Interviewer: The target is (S)-hydroxynitrile lyase, with this sequence: MSTEKLIDRKHYVLVHGACHGAWCWYKVKPLLESSGHLVTVLDLAACGTNLKKIEDVNTISEYSEPLLQLMATIPPNEKVILVGHSLGGLNIALAMEQFPEKVAVGVFLTAFVPDTEHDTSYVMEKNLELAKTLLRPGSLFMEDLTQQKSLFSKQGYGSVPSAFIVCNDDLAIPLKFQHWMIQNAGINDVFEIKGADHMAMLCKPQELCDFLNQLAMKS

The starting nanobody is: QVQLVESGGGLVQAGGSLRLSCAASGSTLSIYFVGWYRQAPGKQRDFLAVILTNGFTIYADSVKGRFTISRDNAKNTAYLQMNSLKVEDTAVYYCAAENPNEIGDDYWGQGTQVTVSS

Folding the sequences together gives this model.
Amino acid sequence: MSTEKLIDRKHYVLVHGACHGAWCWYKVKPLLESSGHLVTVLDLAACGTNLKKIEDVNTISEYSEPLLQLMATIPPNEKVILVGHSLGGLNIALAMEQFPEKVAVGVFLTAFVPDTEHDTSYVMEKNLELAKTLLRPGSLFMEDLTQQKSLFSKQGYGSVPSAFIVCNDDLAIPLKFQHWMIQNAGINDVFEIKGADHMAMLCKPQELCDFLNQLAMKS
Amino acid sequence: QVQLVESGGGLVQAGGSLRLSCAASGSTLSIYFVGWYRQAPGKQRDFLAVILTNGFTIYADSVKGRFTISRDNAKNTAYLQMNSLKVEDTAVYYCAAENPNEIGDDYWGQGTQVTVSS
């Protein structure tokens, strides 16, 4: 009887967008696990079951603290695939900046994608009204982002491979804005889900997982 | 204001090819994203392909490998080469000049009919 080793087990870390929590991945997590992958989901600060109070979350770093703490625990010889949805793009970008050696690829699922050439808030300011509607009420970290100059460096965040998954029916982050962010950040690994709205992990979970598995084969 | 005129549509048998053109006037096409879309009767308009201002191209999965978008800035014209056409490709095809710097500053052609017969 021949024994085949599990050769390409990957570790996915799935990061929710504004007003959501780890719950939003409930269809995707088991699909990726059934392909043999390790999947971690989490609640960002003051989201889902996280007990941090919203008034205590004033910076993007504080908002991202659960992700950054998780990243710190990853052994130095291991890499993860980070997936950020919507506003969660900023959170994974910060993790890529602080732990570039622990990230195989950052995957932006219809997500905000910062660049390394402009002020931290530049991408959010291109669609400021949308950015404001996606933030939690009472949070001040949007003001923090407008005052930050250089959170995302070429040597940190910019050194990590990135991919973008386009949701072509997304009414919250319109297709033209997704294309603009892809060009602005210089992302060349681009996948498109026909018929996906803003919540592709809910409406098109198998198609999303198919692309995530394709990315795992490359990394 | 940019005006767009599509041409090159028509009747073609399944497995055949067509090349659509999107000629621009009134402004230079090079400052826009140029997209191709299609709409079958009673359906929503579907995204097919876009060419960005830096030349990068993005395709919908349903047409990847069969369709090729390109642009000739000297002729102020964009193209959609459509190969291996299927009956389900039957639709009105539109090009759009999408201003990446201004939300809501998009221009559309009148459309050209493509009919694929079995």

Designer: All structures and binding effects here are computed predictions, not laboratory measurements.

Interviewer: Numbering each chain sequentially, what happens when the binder's CDR3 takes Asn99 to Tyr?

Designer: Predicted affinity falls, so the starting design remains the reference. Asn99 makes a backbone hydrogen bond with target Lys176, whereas the mutant cannot be placed reliably. A bulky ring may disturb the loop shape behind that bond.

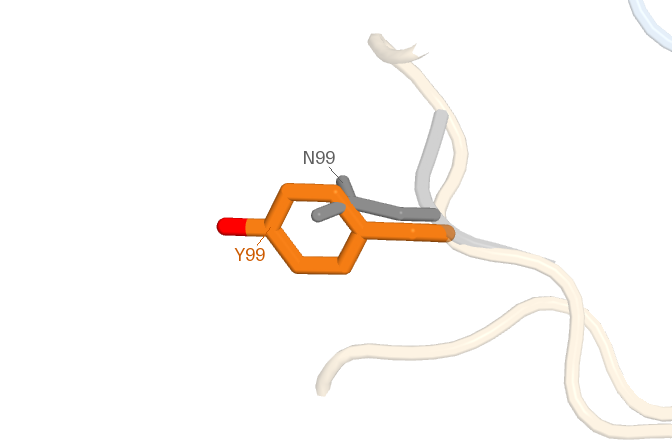
Binder Asn99 to Tyr is shown with the old side chain gray and the new one orange; target residues, blue in close-ups, are too distant to appear here. Throughout, dashed lines are the polar contacts of just the one model drawn; the discussion ignores those that don't recur across predictions.

Interviewer: What about Asn54 to Asp with Ile58 to Val, in CDR2?

Designer: The pair is predicted to weaken binding greatly. Asn54 rests against target Gln183 and shares a backbone hydrogen bond with it, while Ile58 lies against target His179, Ile182 and Val190. No dependable pose emerges for the mutant. The added charge or the shorter hydrophobic side chain could be responsible.

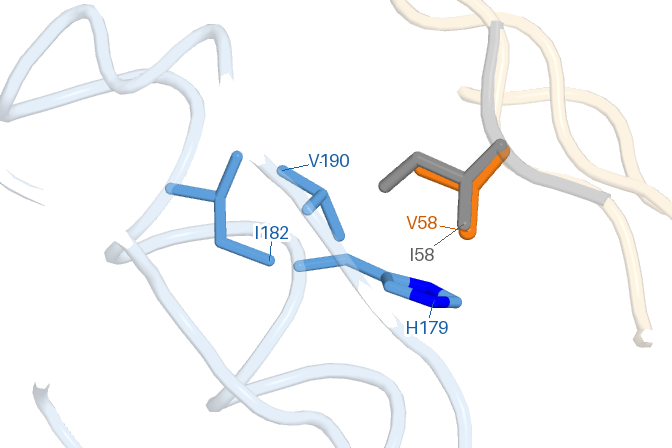
Ile58 to Val is overlaid on the reference pose, with target His179, Ile182 and Val190.

Interviewer: And Asn99 to Asp with Glu102 to Asp, in CDR3?

Designer: Predicted affinity rises, and this mutant becomes the reference. Both positions keep their backbone hydrogen bonds with target Lys176, so the contacts alone don't explain the gain. Extra negative charge at 99 may suit the lysine, or a shorter acid at 102 may steady the loop.

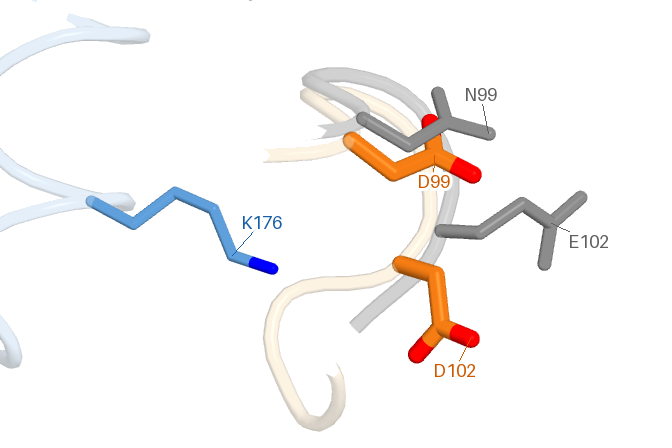
Asn99 to Asp and Glu102 to Asp appear beside target Lys176.

Interviewer: How do Thr53 to Asn, Asp102 to Leu, Asp105 to Glu and Asp106 to Ser fare together?

Designer: They are predicted to destabilize the complex severely. In CDR2, Thr53 hydrogen-bonds with target Gln183. In CDR3, Asp102 has its backbone bond with target Lys176, Asp106 forms a salt bridge to that lysine, and Asp105 has no lasting contact. The mutant's placement is uncertain, but removing acids around a positive charge is a plausible cost.

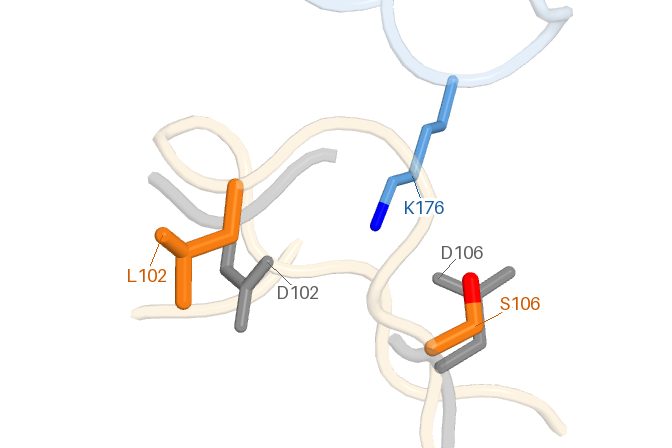
Asp102 to Leu and Asp106 to Ser are shown with target Lys176.

Interviewer: What comes of Leu52 to Pro, Pro100 to Ser, Asn101 to His and Ile103 to Met?

Designer: Predicted affinity is far lower. Leu52 in CDR2 sits against target His179 and Gln183. In CDR3, Asn101 hydrogen-bonds to target Lys126, Pro100 grazes target Lys126 and Trp180, and Ile103 brushes target Asn127 and Lys176. The new contacts can't be assigned, though adding one proline and removing another could reshape both loops.

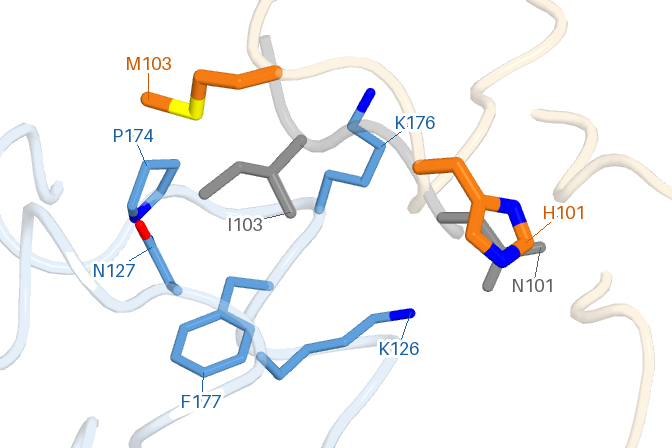
Ile103 to Met and Asn101 to His are overlaid on the reference pose, near target Lys126, Asn127, Lys176 and Phe177.

Interviewer: What does Thr28 to Ser do in CDR1?

Designer: Predicted affinity is essentially unchanged, and the reference keeps Thr28. Neither side chain holds a contact with the target, which may be why losing a methyl group matters little. A backbone hydrogen bond appears between binder Ile103 and target Lys176, without evident benefit.

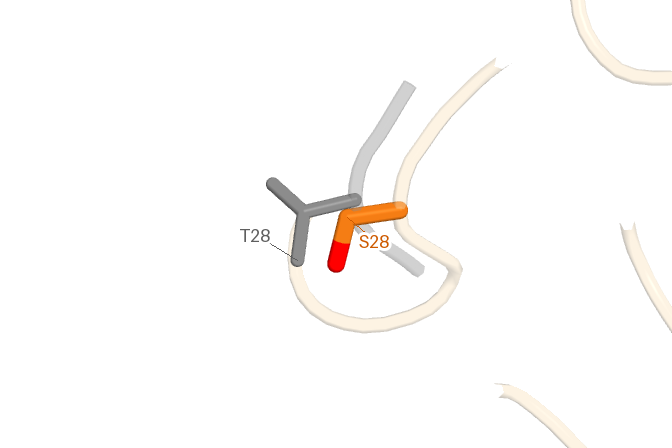
Thr28 to Ser is shown with no target residue near enough to draw.

Interviewer: And Ile103 to Leu, in CDR3?

Designer: That is predicted to strengthen binding, and it joins the reference. Where isoleucine only skims target Asn127 and Lys176, leucine settles against target Asn127 and Phe177. The two are the same size, but leucine branches farther from the backbone, which probably helps it meet the hydrophobic phenylalanine ring.

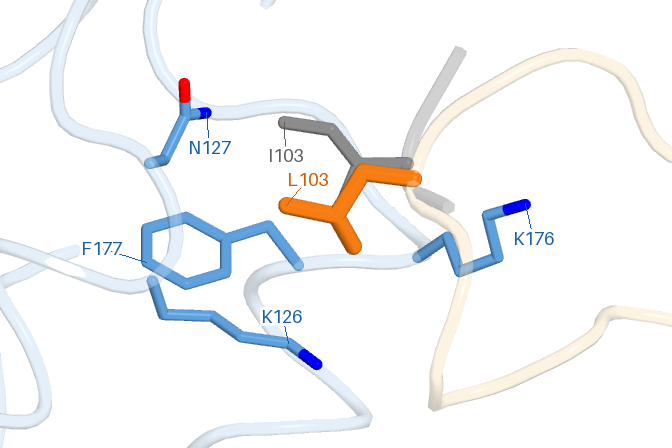
Ile103 to Leu appears among target Lys126, Asn127, Lys176 and Phe177.

Interviewer: How about Leu52 to Phe, Pro100 to Val, Asp102 to Gly and Asp105 to Tyr?

Designer: Predicted affinity falls steeply. In the current reference, Leu52 contacts target His179 and Gln183, while Pro100 and Asp102 make backbone hydrogen bonds with target Lys126 and Lys176, respectively. Asp105 just reaches that same Lys176. The mutant has no trustworthy pose. Phenylalanine might crowd the target helix, and losing proline while gaining glycine might loosen CDR3.

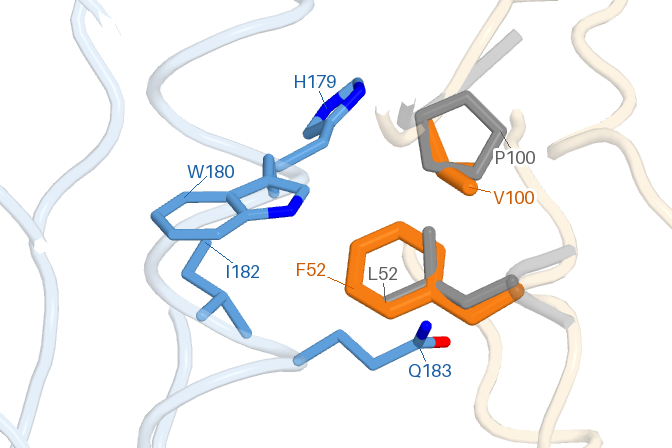
Leu52 to Phe and Pro100 to Val are superimposed on the reference pose, with target His179, Trp180, Ile182 and Gln183.

Interviewer: What follows from Phe33 to Met, Phe56 to Tyr, Asn101 to Glu and Leu103 to Met?

Designer: This set is predicted to weaken binding sharply. Phe33 in CDR1 lies against target His179, Trp180 and Gln183, and Phe56 in CDR2 against target Ile182, Asn188 and Val190. Asn101 now only grazes target Lys126, while Leu103 meets target Asn127 and Phe177. How the mutant would sit is unclear. Flexible methionines may fill these sites less well than the ring and branched chain they replace.

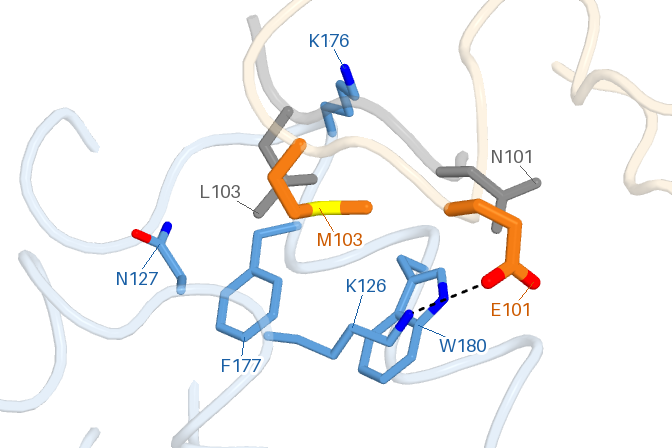
Leu103 to Met and Asn101 to Glu are drawn with target Lys126, Asn127, Lys176, Phe177 and Trp180.

Interviewer: What about Asp99 to Phe by itself?

Designer: Predicted affinity is much lower. Asp99 touches target Lys176 only lightly in this reference, yet replacing it leaves no convincing bound arrangement. Together with the earlier tyrosine, this suggests that the position suits a small polar residue, perhaps for loop shape as well as charge.

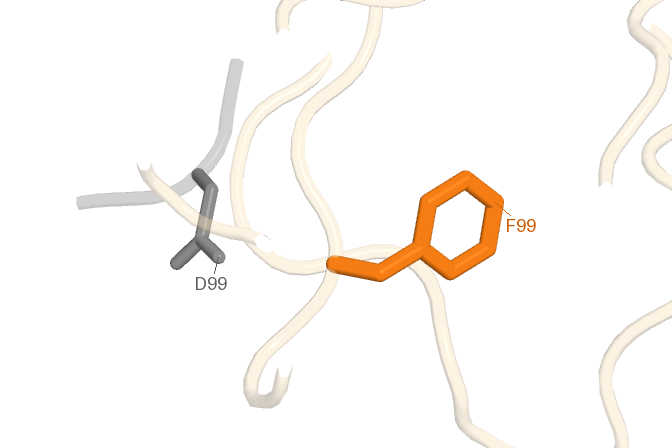
Asp99 to Phe is overlaid on the reference pose, with no target residue close enough to show.

Interviewer: And Phe33 to Trp, Leu52 to Asn, Asp99 to Gly and Leu103 to Ile?

Designer: The combination is predicted to destabilize the complex greatly. Phe33 and Leu52 both cover target His179 and Gln183, Asp99 lies near target Lys176, and Leu103 reaches target Asn127 and Phe177. Their replacements can't be located with confidence. Restoring isoleucine undoes an earlier gain, but a larger ring at 33, a polar group at 52 or flexibility at 99 could also contribute.

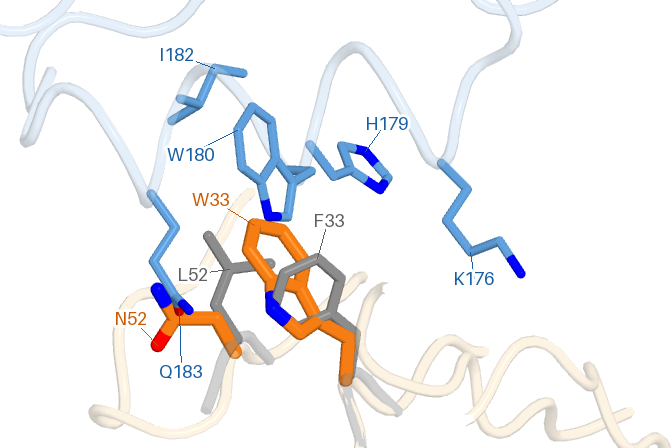
Phe33 to Trp and Leu52 to Asn are placed on the reference pose, beside target Lys176, His179, Trp180, Ile182 and Gln183.

Interviewer: How does the mutant with Phe33 to Ile, Ile58 to Met, Asn101 to Phe and Asp106 to Arg compare?

Designer: Its predicted affinity is far lower. The reference has Phe33 on the target helix around Trp180, Ile58 against target Ile182 and Val190, Asn101 near target Lys126, and Asp106 paired with target Lys176. No reliable pose shows what replaces these contacts. Arginine would put like charges where the salt bridge is, a likely penalty that this mutant doesn't isolate.

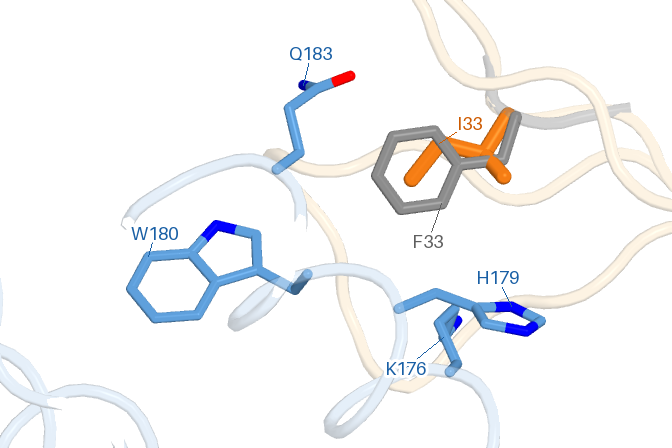
Phe33 to Ile is overlaid on the reference pose, with target Lys176, His179, Trp180 and Gln183.

Interviewer: What happens with Asn54 to Leu and Asp99 to Leu?

Designer: Predicted affinity falls a long way. Asn54 has its backbone bond and close fit with target Gln183, and Asp99 its glancing contact with target Lys176. The mutant's binding mode is unresolved, but greasy side chains may be poor neighbours for these polar target residues.

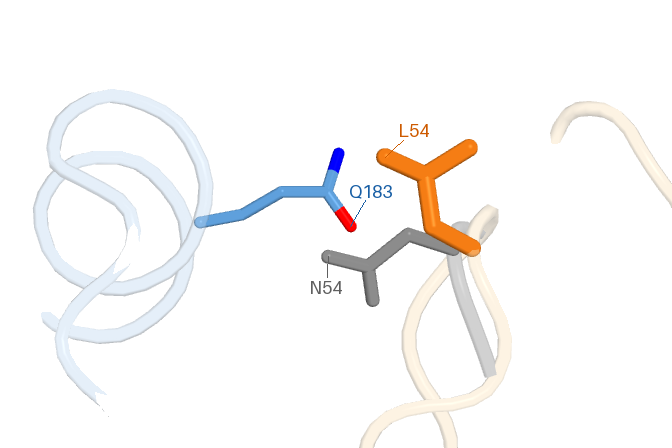
Asn54 to Leu is superimposed on the reference pose beside target Gln183.

Interviewer: And Phe33 to Tyr, Thr53 to Tyr, Asp105 to Asn and Asp106 to Trp?

Designer: These are predicted to weaken binding severely. Phe33 rests on the target helix, Thr53 hydrogen-bonds with target Gln183, Asp105 brushes target Lys176, and Asp106 makes the salt bridge to it. The mutant finds no clear placement. Tryptophan cannot form that bridge, and the tyrosines may crowd the helix.

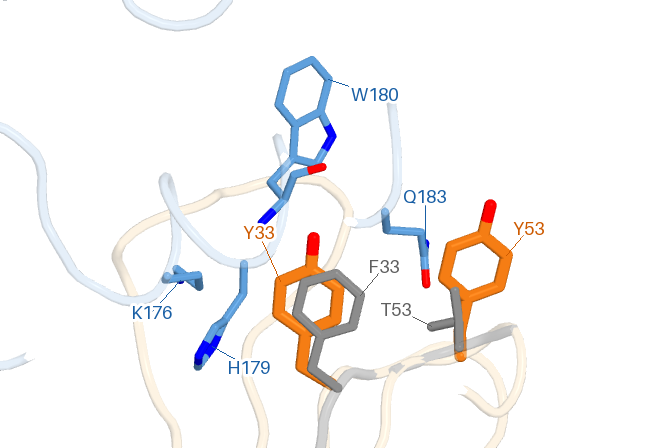
Phe33 to Tyr and Thr53 to Tyr are laid over the reference pose, with target Lys176, His179, Trp180 and Gln183.

Interviewer: What about Glu98 to Tyr with Asp99 to Trp, in CDR3?

Designer: They are predicted to destabilize the complex substantially. Tyr98 leans on target Lys176 as Glu98 does, but Trp99 has no consistent partner, losing aspartate's light contact. Binder Asp102 and Gly104 lose their backbone hydrogen bonds with that lysine, while Leu103 gains one and slips off target Asn127. The added bulk seems to rearrange the loop beyond the mutated positions.

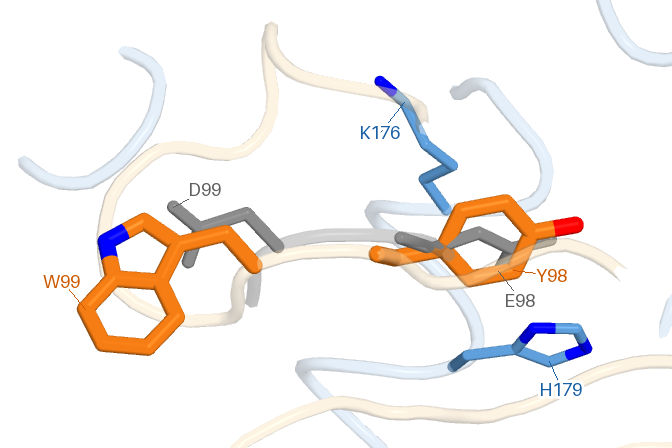
Glu98 to Tyr and Asp99 to Trp appear with target Lys176 and His179.

Interviewer: How do Phe56 to Leu, Asn101 to Asp, Gly104 to Asp and Asp105 to Leu fare?

Designer: Predicted affinity is higher, making this the reference. Leu56 only skims target Ile182, Ile187, Asn188 and Val190, a patch that phenylalanine meets more closely. Asp101, like asparagine, grazes target Lys126. The backbone hydrogen bond with target Lys176 shifts from position 104 to Leu105, leaving Asp104 in light contact. Acids near both lysines may help, but no single mutation can take the credit.

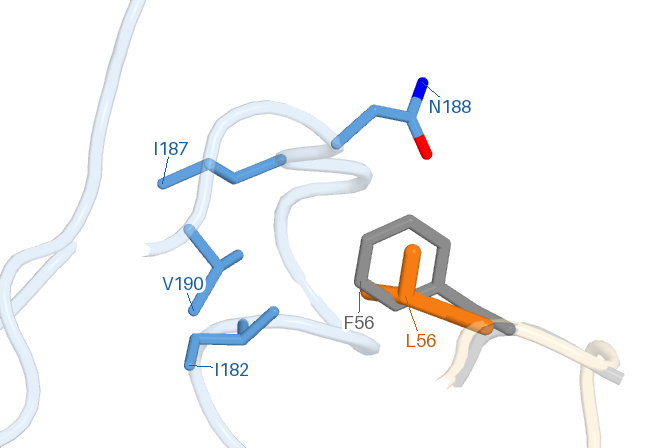
Phe56 to Leu is shown with target Ile182, Ile187, Asn188 and Val190.

Interviewer: Which design comes out best overall?

Designer: That one, with this sequence: QVQLVESGGGLVQAGGSLRLSCAASGSTLSIYFVGWYRQAPGKQRDFLAVILTNGLTIYADSVKGRFTISRDNAKNTAYLQMNSLKVEDTAVYYCAAEDPDDLDLDYWGQGTQVTVSS

It carries Phe56 to Leu, Asn99 to Asp, Asn101 to Asp, Glu102 to Asp, Ile103 to Leu, Gly104 to Asp and Asp105 to Leu. Its predicted affinity is far higher than the starting nanobody's, with moderate confidence in the modelled interface.

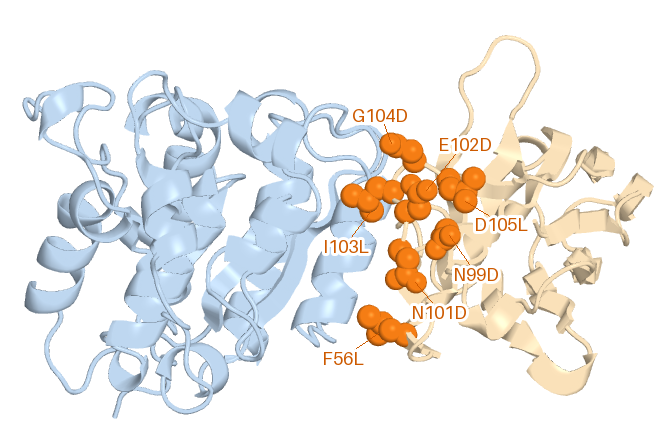
The whole final complex shows the target in pale blue, the binder in pale orange and side chains that differ from the start as orange spheres.

Interviewer: So what does this target want from a binder?

Designer: The predictions favor an acidic CDR3 around target Lys176, with a salt bridge from Asp106, packing from Glu98, and backbone hydrogen bonds at 99, 102 and 105. Binder Pro100 adds a backbone bond with target Lys126. The clearest preferences, from single mutations, are leucine over isoleucine at 103, against target Phe177, and a small polar residue over an aromatic at 99.

They also favor keeping hydrophobic Phe33, Phe47, Val50 and Leu52 around target His179, Ile58 against target Ile182 and Val190, and small polar Thr53 and Asn54 at target Gln183. In the framework, Asp46 pairs with target Lys194, and Asp61 meets target Glu192 and Phe211, though these two, like Phe47 and Val50, are never varied.

Beyond avoiding bulk at 99, the predictions lean against stripping negative charge from CDR3 or replacing binder residues 33, 52, 53, 54, 58 and 106, although that evidence comes from combined mutations.